# Design review: a nanobody against a Paenibacillus LpdD-like protein

The target is an LpdD-like chaperone-like domain-containing protein from Paenibacillus.

Target sequence: MNPEEIELTAMPVGCDLLLVISGGVRHIGAASTAYLNGERVEVQTSAVPHHKEHTISEDICIRVAEALNRTVTVVMGIHYDDLTKEGIKEVVEIVNNKVIQYLAQQM

Starting nanobody, numbered sequentially along the chain: QLQLVESGGGLVQAGGSLRLSCTASGSAYKMGWFRQGPGKEREFVAVIIIKRGSTYYVDSVKGRFTISRDNAKNTLYLQMNSLKSEDTAVYYCAAATDPREKMAYWGKGTRVTVSS

Co-folded model of the target and the binder:
Amino acid sequence: MNPEEIELTAMPVGCDLLLVISGGVRHIGAASTAYLNGERVEVQTSAVPHHKEHTISEDICIRVAEALNRTVTVVMGIHYDDLTKEGIKEVVEIVNNKVIQYLAQQM
Amino acid sequence: QLQLVESGGGLVQAGGSLRLSCTASGSAYKMGWFRQGPGKEREFVAVIIIKRGSTYYVDSVKGRFTISRDNAKNTLYLQMNSLKSEDTAVYYCAAATDPREKMAYWGKGTRVTVSS
């Protein structure tokens, strides 16, 4: 697994935000949208079958929407065949690091 | 105009600890710490979203630094543990009063030097 293949692209949508996170065999596995509703962050997800990305996309969406106070859609297009549990953990860490780097740039 | 005053910088041996403080003259949506090392650009260290209490850290300090706030004193803290020579920098307190803006208010900085 090559961590350099994992990319985060951010696109403003007016005041709001679209993030596309891709890597490996790139095809969309999930999309999540989160927004602030008063004190709560609400999230909704569309997921493709065979998908582990939806838990990651939901978590990222919630964090970014909270940190930036925007409506955020995260599209996850990361897929690697035959990952071990350790490989999945490594992918999650790389993705989280890229999200933190993005948030830092927005601060 | 929001005013921010840092304190707590100093000289410390590697492996040691320091706590930085930042007193704010008013309310903010988010407050955080940035640092600028010798010959480097200013970089993000940590932020807290005041109302929700959520915190975010740059990877290089995760597990070693803790950002926190005392609401009664309107004071932001950065507890820095397990300090390394690469943590040497001027540390700046920063704040934003608008949730959609980048940090707009900055302190003058406090110097932290980590000796090996």
């Amino acid at each position: 697994m090559n961590p350099e293949e994992i990319e985060l692209t951010a696109m403003p949508v007016g005041c709001d935000l679209l993030l596309v996170i891709s890597g490996g065999v790139r095809h969309i596995g999930a999309a999540s949208t989160a927004y602030l509703n008063g004190e709560r962050v609400e999230v909704q997800t569309s997921a493709v079958p065979h998908h582990k990305e939806h838990t990651i996309s939901e978590d990222i969406c919630i964090r970014v929407a909270e940190a930036l106070n925007r409506t955020v859609t995260v599209v996850m297009g990361i897929h690697y065949d035959d990952l071990t549990k350790e490989g999945i953990k490594e992918v999650v860490e790389i993705v989280n690091n890229k999200v933190i780097q993005y948030l830092a740039q927005q601060m | 105009q929001l005013q921010l005053v840092e304190s707590g910088g100093g000289l410390v041996q590697a492996g040691g600890s320091l706590r930085l403080s930042c007193t704010a003259s008013g309310s903010a949506y988010k407050m955080g710490w940035f640092r600028q090392g010798p010959g480097k650009e200013r970089e993000f260290v940590a932020v807290i979203i005041i109302k929700r209490g959520s915190t975010y850290y740059v990877d290089s300090v995760k597990g070693r630094f803790t950002i926190s706030r005392d609401n009664a004193k309107n004071t932001l803290y950065l507890q820095m543990n397990s300090l390394k020579s690469e943590d040497t920098a001027v540390y700046y307190c920063a704040a934003a009063t608008d949730p959609r803006e980048k940090m707009a208010y900055w302190g003058k900085g406090t110097r932290v030097t980590v000796s090996s």

Every structure and effect on binding described here comes from computational prediction, not laboratory measurement.

## 1. R52S

Relative to the starting template, R52S does not appreciably alter the predicted association. Binder R52 forms a salt bridge with target E66 and hydrogen-bonds to the target's E39 backbone. Serine offers only a hydrogen bond to E66, and several contacts shift elsewhere. The salt bridge appears dispensable, but the template keeps R52.

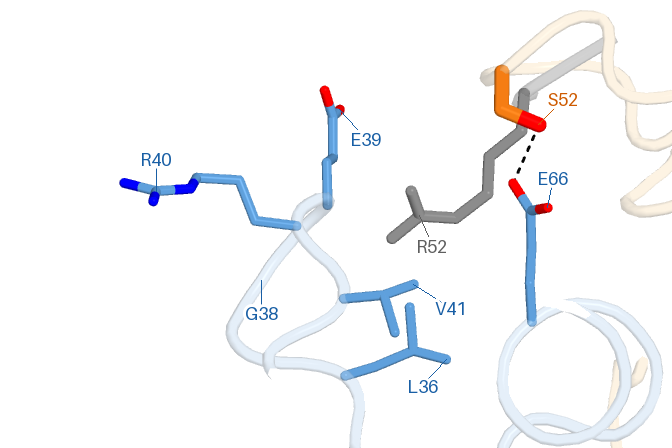
R52S near target E39 and E66, with the old side chain gray, the new one orange and target residues blue. The close-ups each come from a single predicted structure, whose polar contacts are dashed; the discussion ignores those that don't recur across predictions.

## 2. S54D

The S54D mutation is predicted to hurt binding severely. Binder S54 hydrogen-bonds to target E66, whereas the aspartate candidate cannot be placed reliably on the target. Repulsion between neighboring carboxylates is a likely cause. S54 stays.

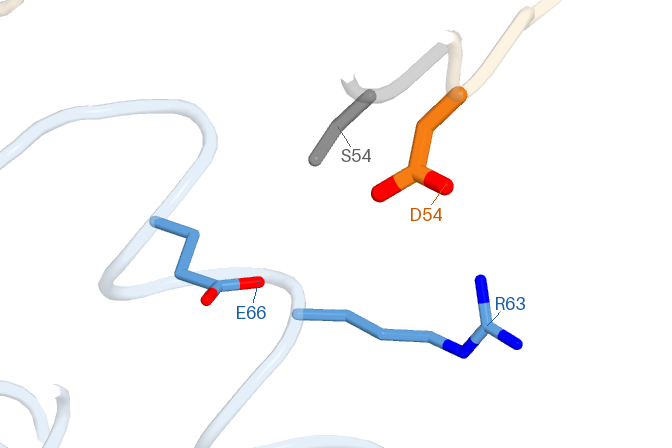
S54D beside target R63 and E66.

## 3. A96S

In predicted binding, the A96S candidate is essentially unchanged. Neither side chain makes a lasting contact with the target, so the added hydroxyl seems to have nothing to engage there. A96 stays.

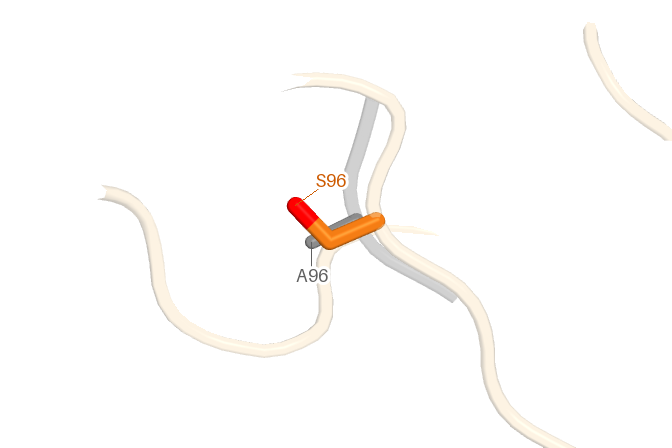
A96S, with no target residue close enough to draw.

## 4. M103Y

With M103Y, the complex is expected to form far less readily. Binder M103 only grazes target M107, and the mutant has no dependable docking position. So light a contact does not explain the loss, though the rigid ring may fit poorly. M103 stays.

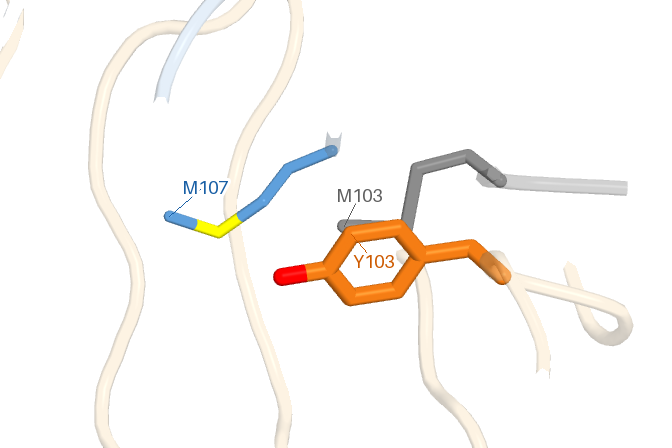
M103Y beside target M107.

## 5. Y56W

Relative to the template, Y56W seems to leave modelled complex formation unaffected. Binder Y56 rests against target R63 and A67 and hydrogen-bonds to E66 and the R63 backbone. Tryptophan loses those bonds but lies against all three residues, so its broader ring may compensate. Y56 stays.

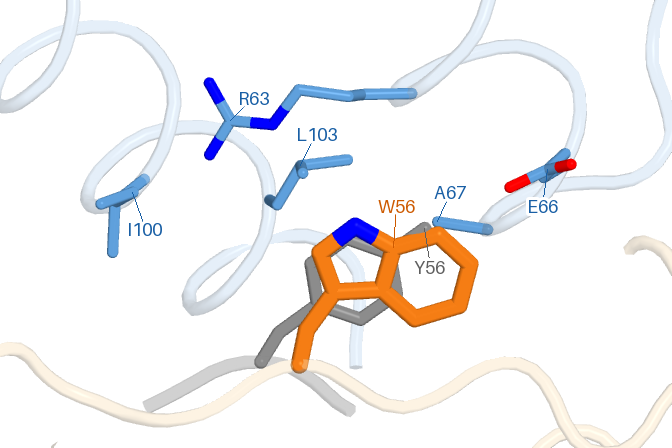
Y56W among target R63, E66, A67, I100 and L103.

## 6. R100Q

If R100Q is applied, predicted binding stays about flat. Binder R100 hydrogen-bonds to the target backbone at C15 and N69. Glutamine keeps the N69 bond and packs against that residue, suggesting that a long polar side chain can serve without a charge. R100 stays.

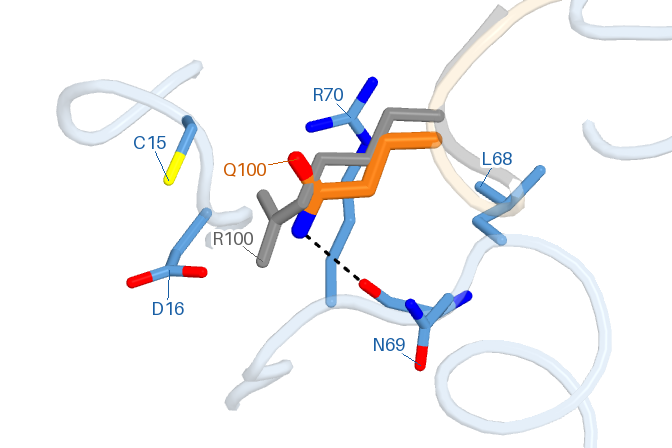
R100Q near target C15, D16 and N69.

## 7. P99L

Compared with the template, P99L weakens the predicted association. Binder P99 sits against N69 in a target loop, while leucine yields no reliable bound arrangement. The branched side chain may be too bulky or too hydrophobic for this polar spot. The mutation is dropped.

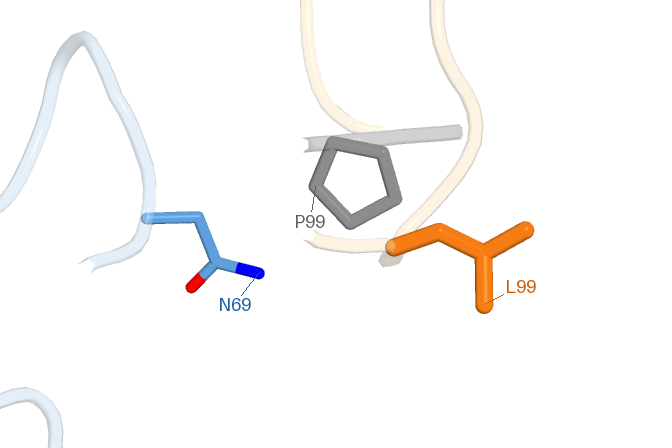
P99L beside target N69.

## 8. I49L

The I49L mutation helps predicted binding. Binder I49 scarcely reaches target A67, whereas leucine settles against neighboring E66. Moving the branch point outward plausibly fits this helix better, although binder Y56 loses its bond to the target's R63 backbone and binder D59 its packing against target N97. I49L enters the template.

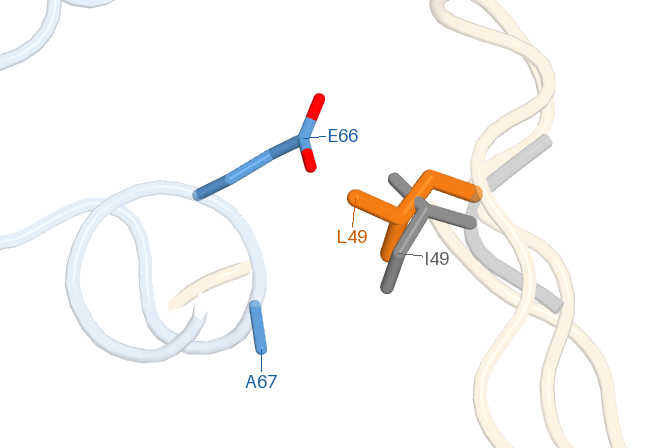
I49L beside target E66 and A67.

## 9. T97V

The T97V candidate is about unchanged in computed binding. Valine replaces a hydroxyl with a methyl group while keeping the shape, and neither residue consistently touches the target. T97 stays.

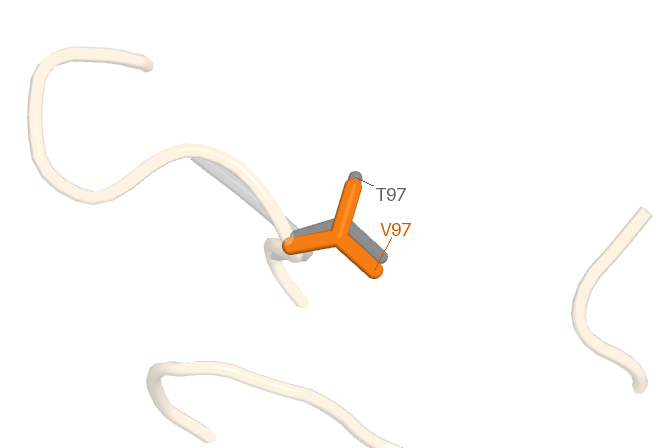
T97V, with no target residue within drawing range.

## 10. K102Y

With K102Y, the complex is predicted to form much less readily. Binder K102 lies along target Q106 and M107 and hydrogen-bonds to the Q105 backbone. The tyrosine candidate has no trustworthy placement, suggesting that a stiff, neutral ring cannot replace flexible lysine at the end of the target chain. K102 stays.

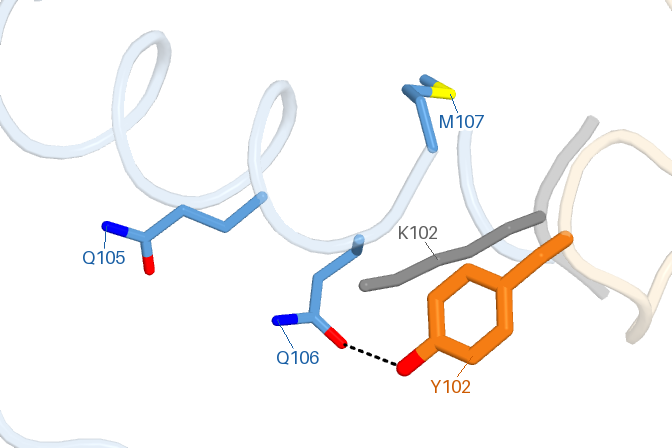
K102Y near target Q105, Q106 and M107.

## 11. S54G

Relative to the template, S54G seems to disfavor complex formation in the model. Glycine gives up the hydrogen bond to target E66 and makes no stable contact in return. Together with S54D, this points to a need for a neutral hydrogen-bond donor. S54 stays.

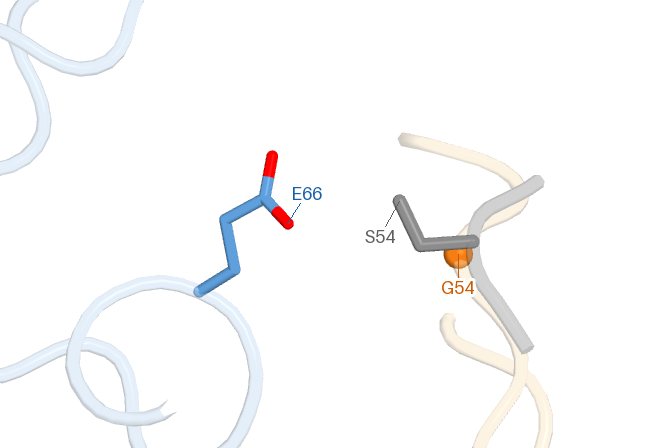
S54G beside target E66.

## 12. P99S

If P99S is applied, binding is expected to go up. Serine preserves proline's packing against target N69 and adds a hydrogen bond to it. A small polar residue apparently complements this amide in a way leucine cannot. P99S joins I49L in the template.

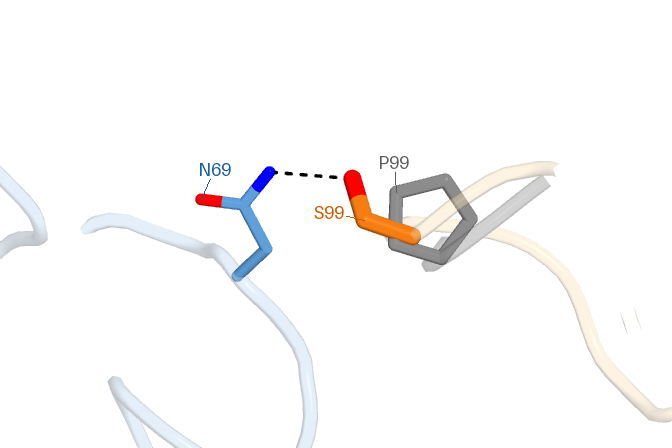
P99S beside target N69.

## 13. K102S

Against the template, K102S greatly weakens the predicted association. Lysine spans target Q106 and M107, but serine reaches only M107, and new packing between binder Y56 and target R63 does not make up the difference. Since tyrosine also fares badly, flexible reach, positive charge or both probably matter. K102 stays.

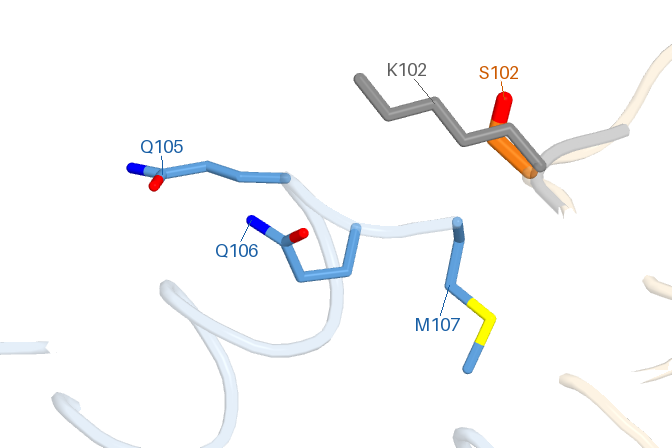
K102S near target Q105, Q106 and M107.

## 14. E101Q

The E101Q mutation is roughly neutral for predicted binding. Neither residue holds a contact with the target, so this charge seems to matter little, even though both adjacent binder residues are in the interface. E101 stays.

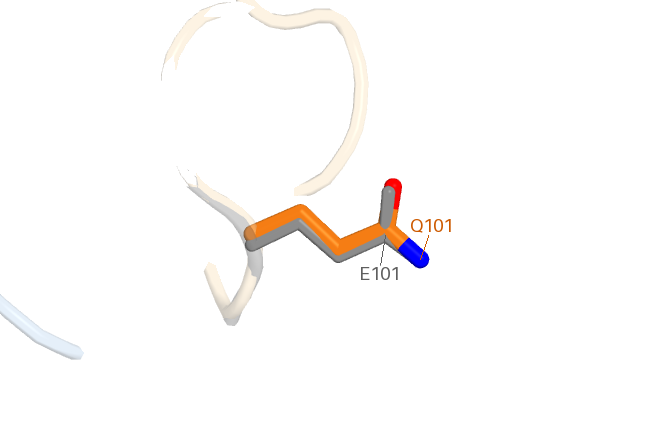
E101Q, with no target residue near enough to show.

## 15. R100S

In modelled binding, the R100S candidate is badly impaired. In this template, binder R100 forms a salt bridge with target D16, packs against target N69 and bonds to its backbone. Serine leaves the bound position uncertain. Because glutamine is tolerated on the earlier template, lost reach is a likelier cause than lost charge alone. R100 stays.

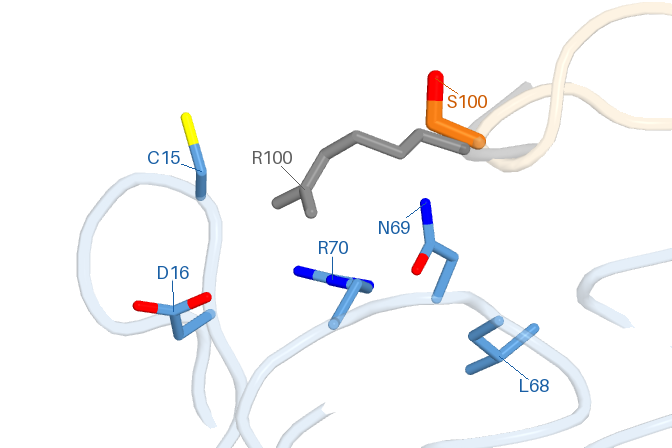
R100S near target C15, D16 and N69.

## 16. V47F

With V47F, the complex is predicted to form more readily. Valine touches only target M107, whereas phenylalanine also reaches target A67, plausibly filling the space between these nonpolar side chains. Binder Y29 and K30 gain hydrogen bonds to the target backbone at E66 and A67 respectively, and binder L49 gains packing against A67. In exchange, binder F44 leaves M107 and binder Y56 loses its bond to E66. V47F is carried forward.

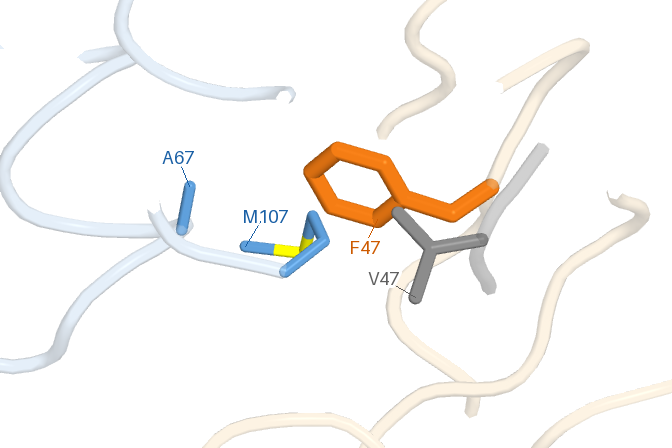
V47F near target A67 and M107.

## 17. L49K

Relative to the template, L49K seems to strongly disfavor modelled complex formation. Leucine covers target E66 and A67. Lysine still touches E66 and bonds to its backbone, but forms no salt bridge and abandons A67. The backbone bonds made by binder Y29 and K30 disappear, as does the salt bridge from binder K51 to target E39, though binder F44 regains target M107. A charge at this packed position probably disturbs the surrounding fit. L49 stays.

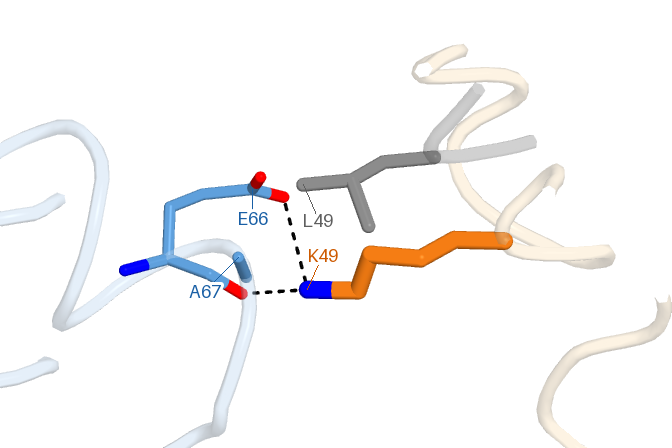
L49K beside target E66 and A67.

## 18. R52W

If R52W is applied, predicted binding stays roughly level. Tryptophan trades arginine's polar bonds to target E39 and E66 for packing against target L36, V41 and E66. Among other shifts, binder F47 gains target L103, while binder F47 and Y56 both lose target A67. Gains and losses appear to cancel, and R52 stays.

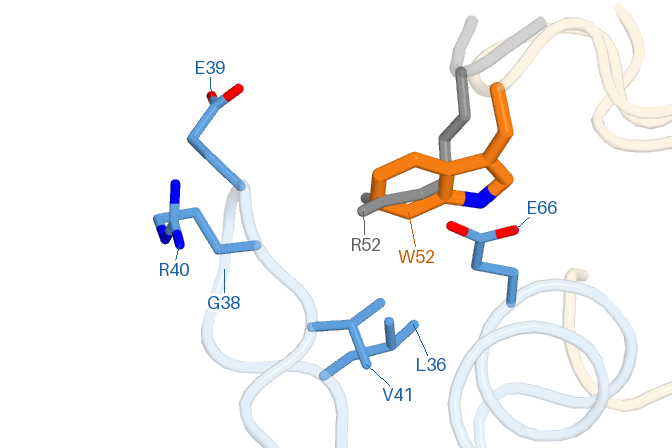
R52W among target L36, E39, V41 and E66.

## The resulting design

The best design carries V47F, I49L and P99S. It is predicted to bind far better than the starting nanobody, with a confidently modelled interface.

Final sequence: QLQLVESGGGLVQAGGSLRLSCTASGSAYKMGWFRQGPGKEREFVAFILIKRGSTYYVDSVKGRFTISRDNAKNTLYLQMNSLKSEDTAVYYCAAATDSREKMAYWGKGTRVTVSS

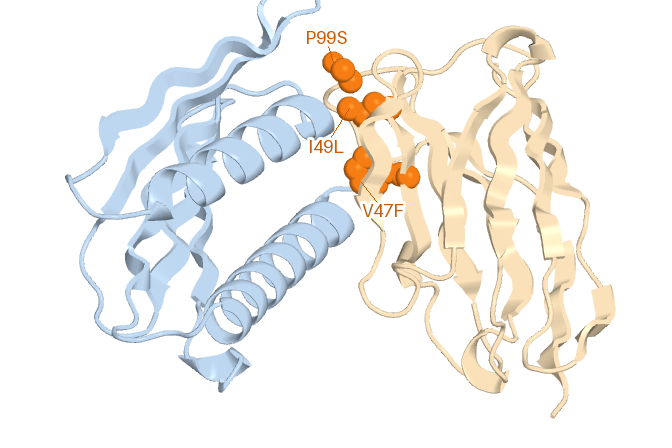
The final complex, with the target pale blue, the binder pale orange and the mutated side chains as orange spheres.

## What the target wants

Along the target helix bearing R63, E66 and A67, the predictions favor nonpolar packing flanked by hydrogen-bond donors. Binder F47 links target A67 to M107, binder L49 covers E66 and A67, and binder position 56 accepts tyrosine or tryptophan. Binder S54 supplies a neutral donor to target E66. Binder position 52 is permissive, and the conservative mutations at 96, 97 and 101 make little difference.

At the target's N69 loop, the predictions favor a small polar residue at binder position 99 and a long polar one at 100. Near target Q106 and M107, they favor keeping the binder's flexible K102 and M103.

On the binder, they argue against lysine at 49, aspartate or glycine at 54, leucine at 99, shortening 100 or 102 to serine, and tyrosine at 102 or 103.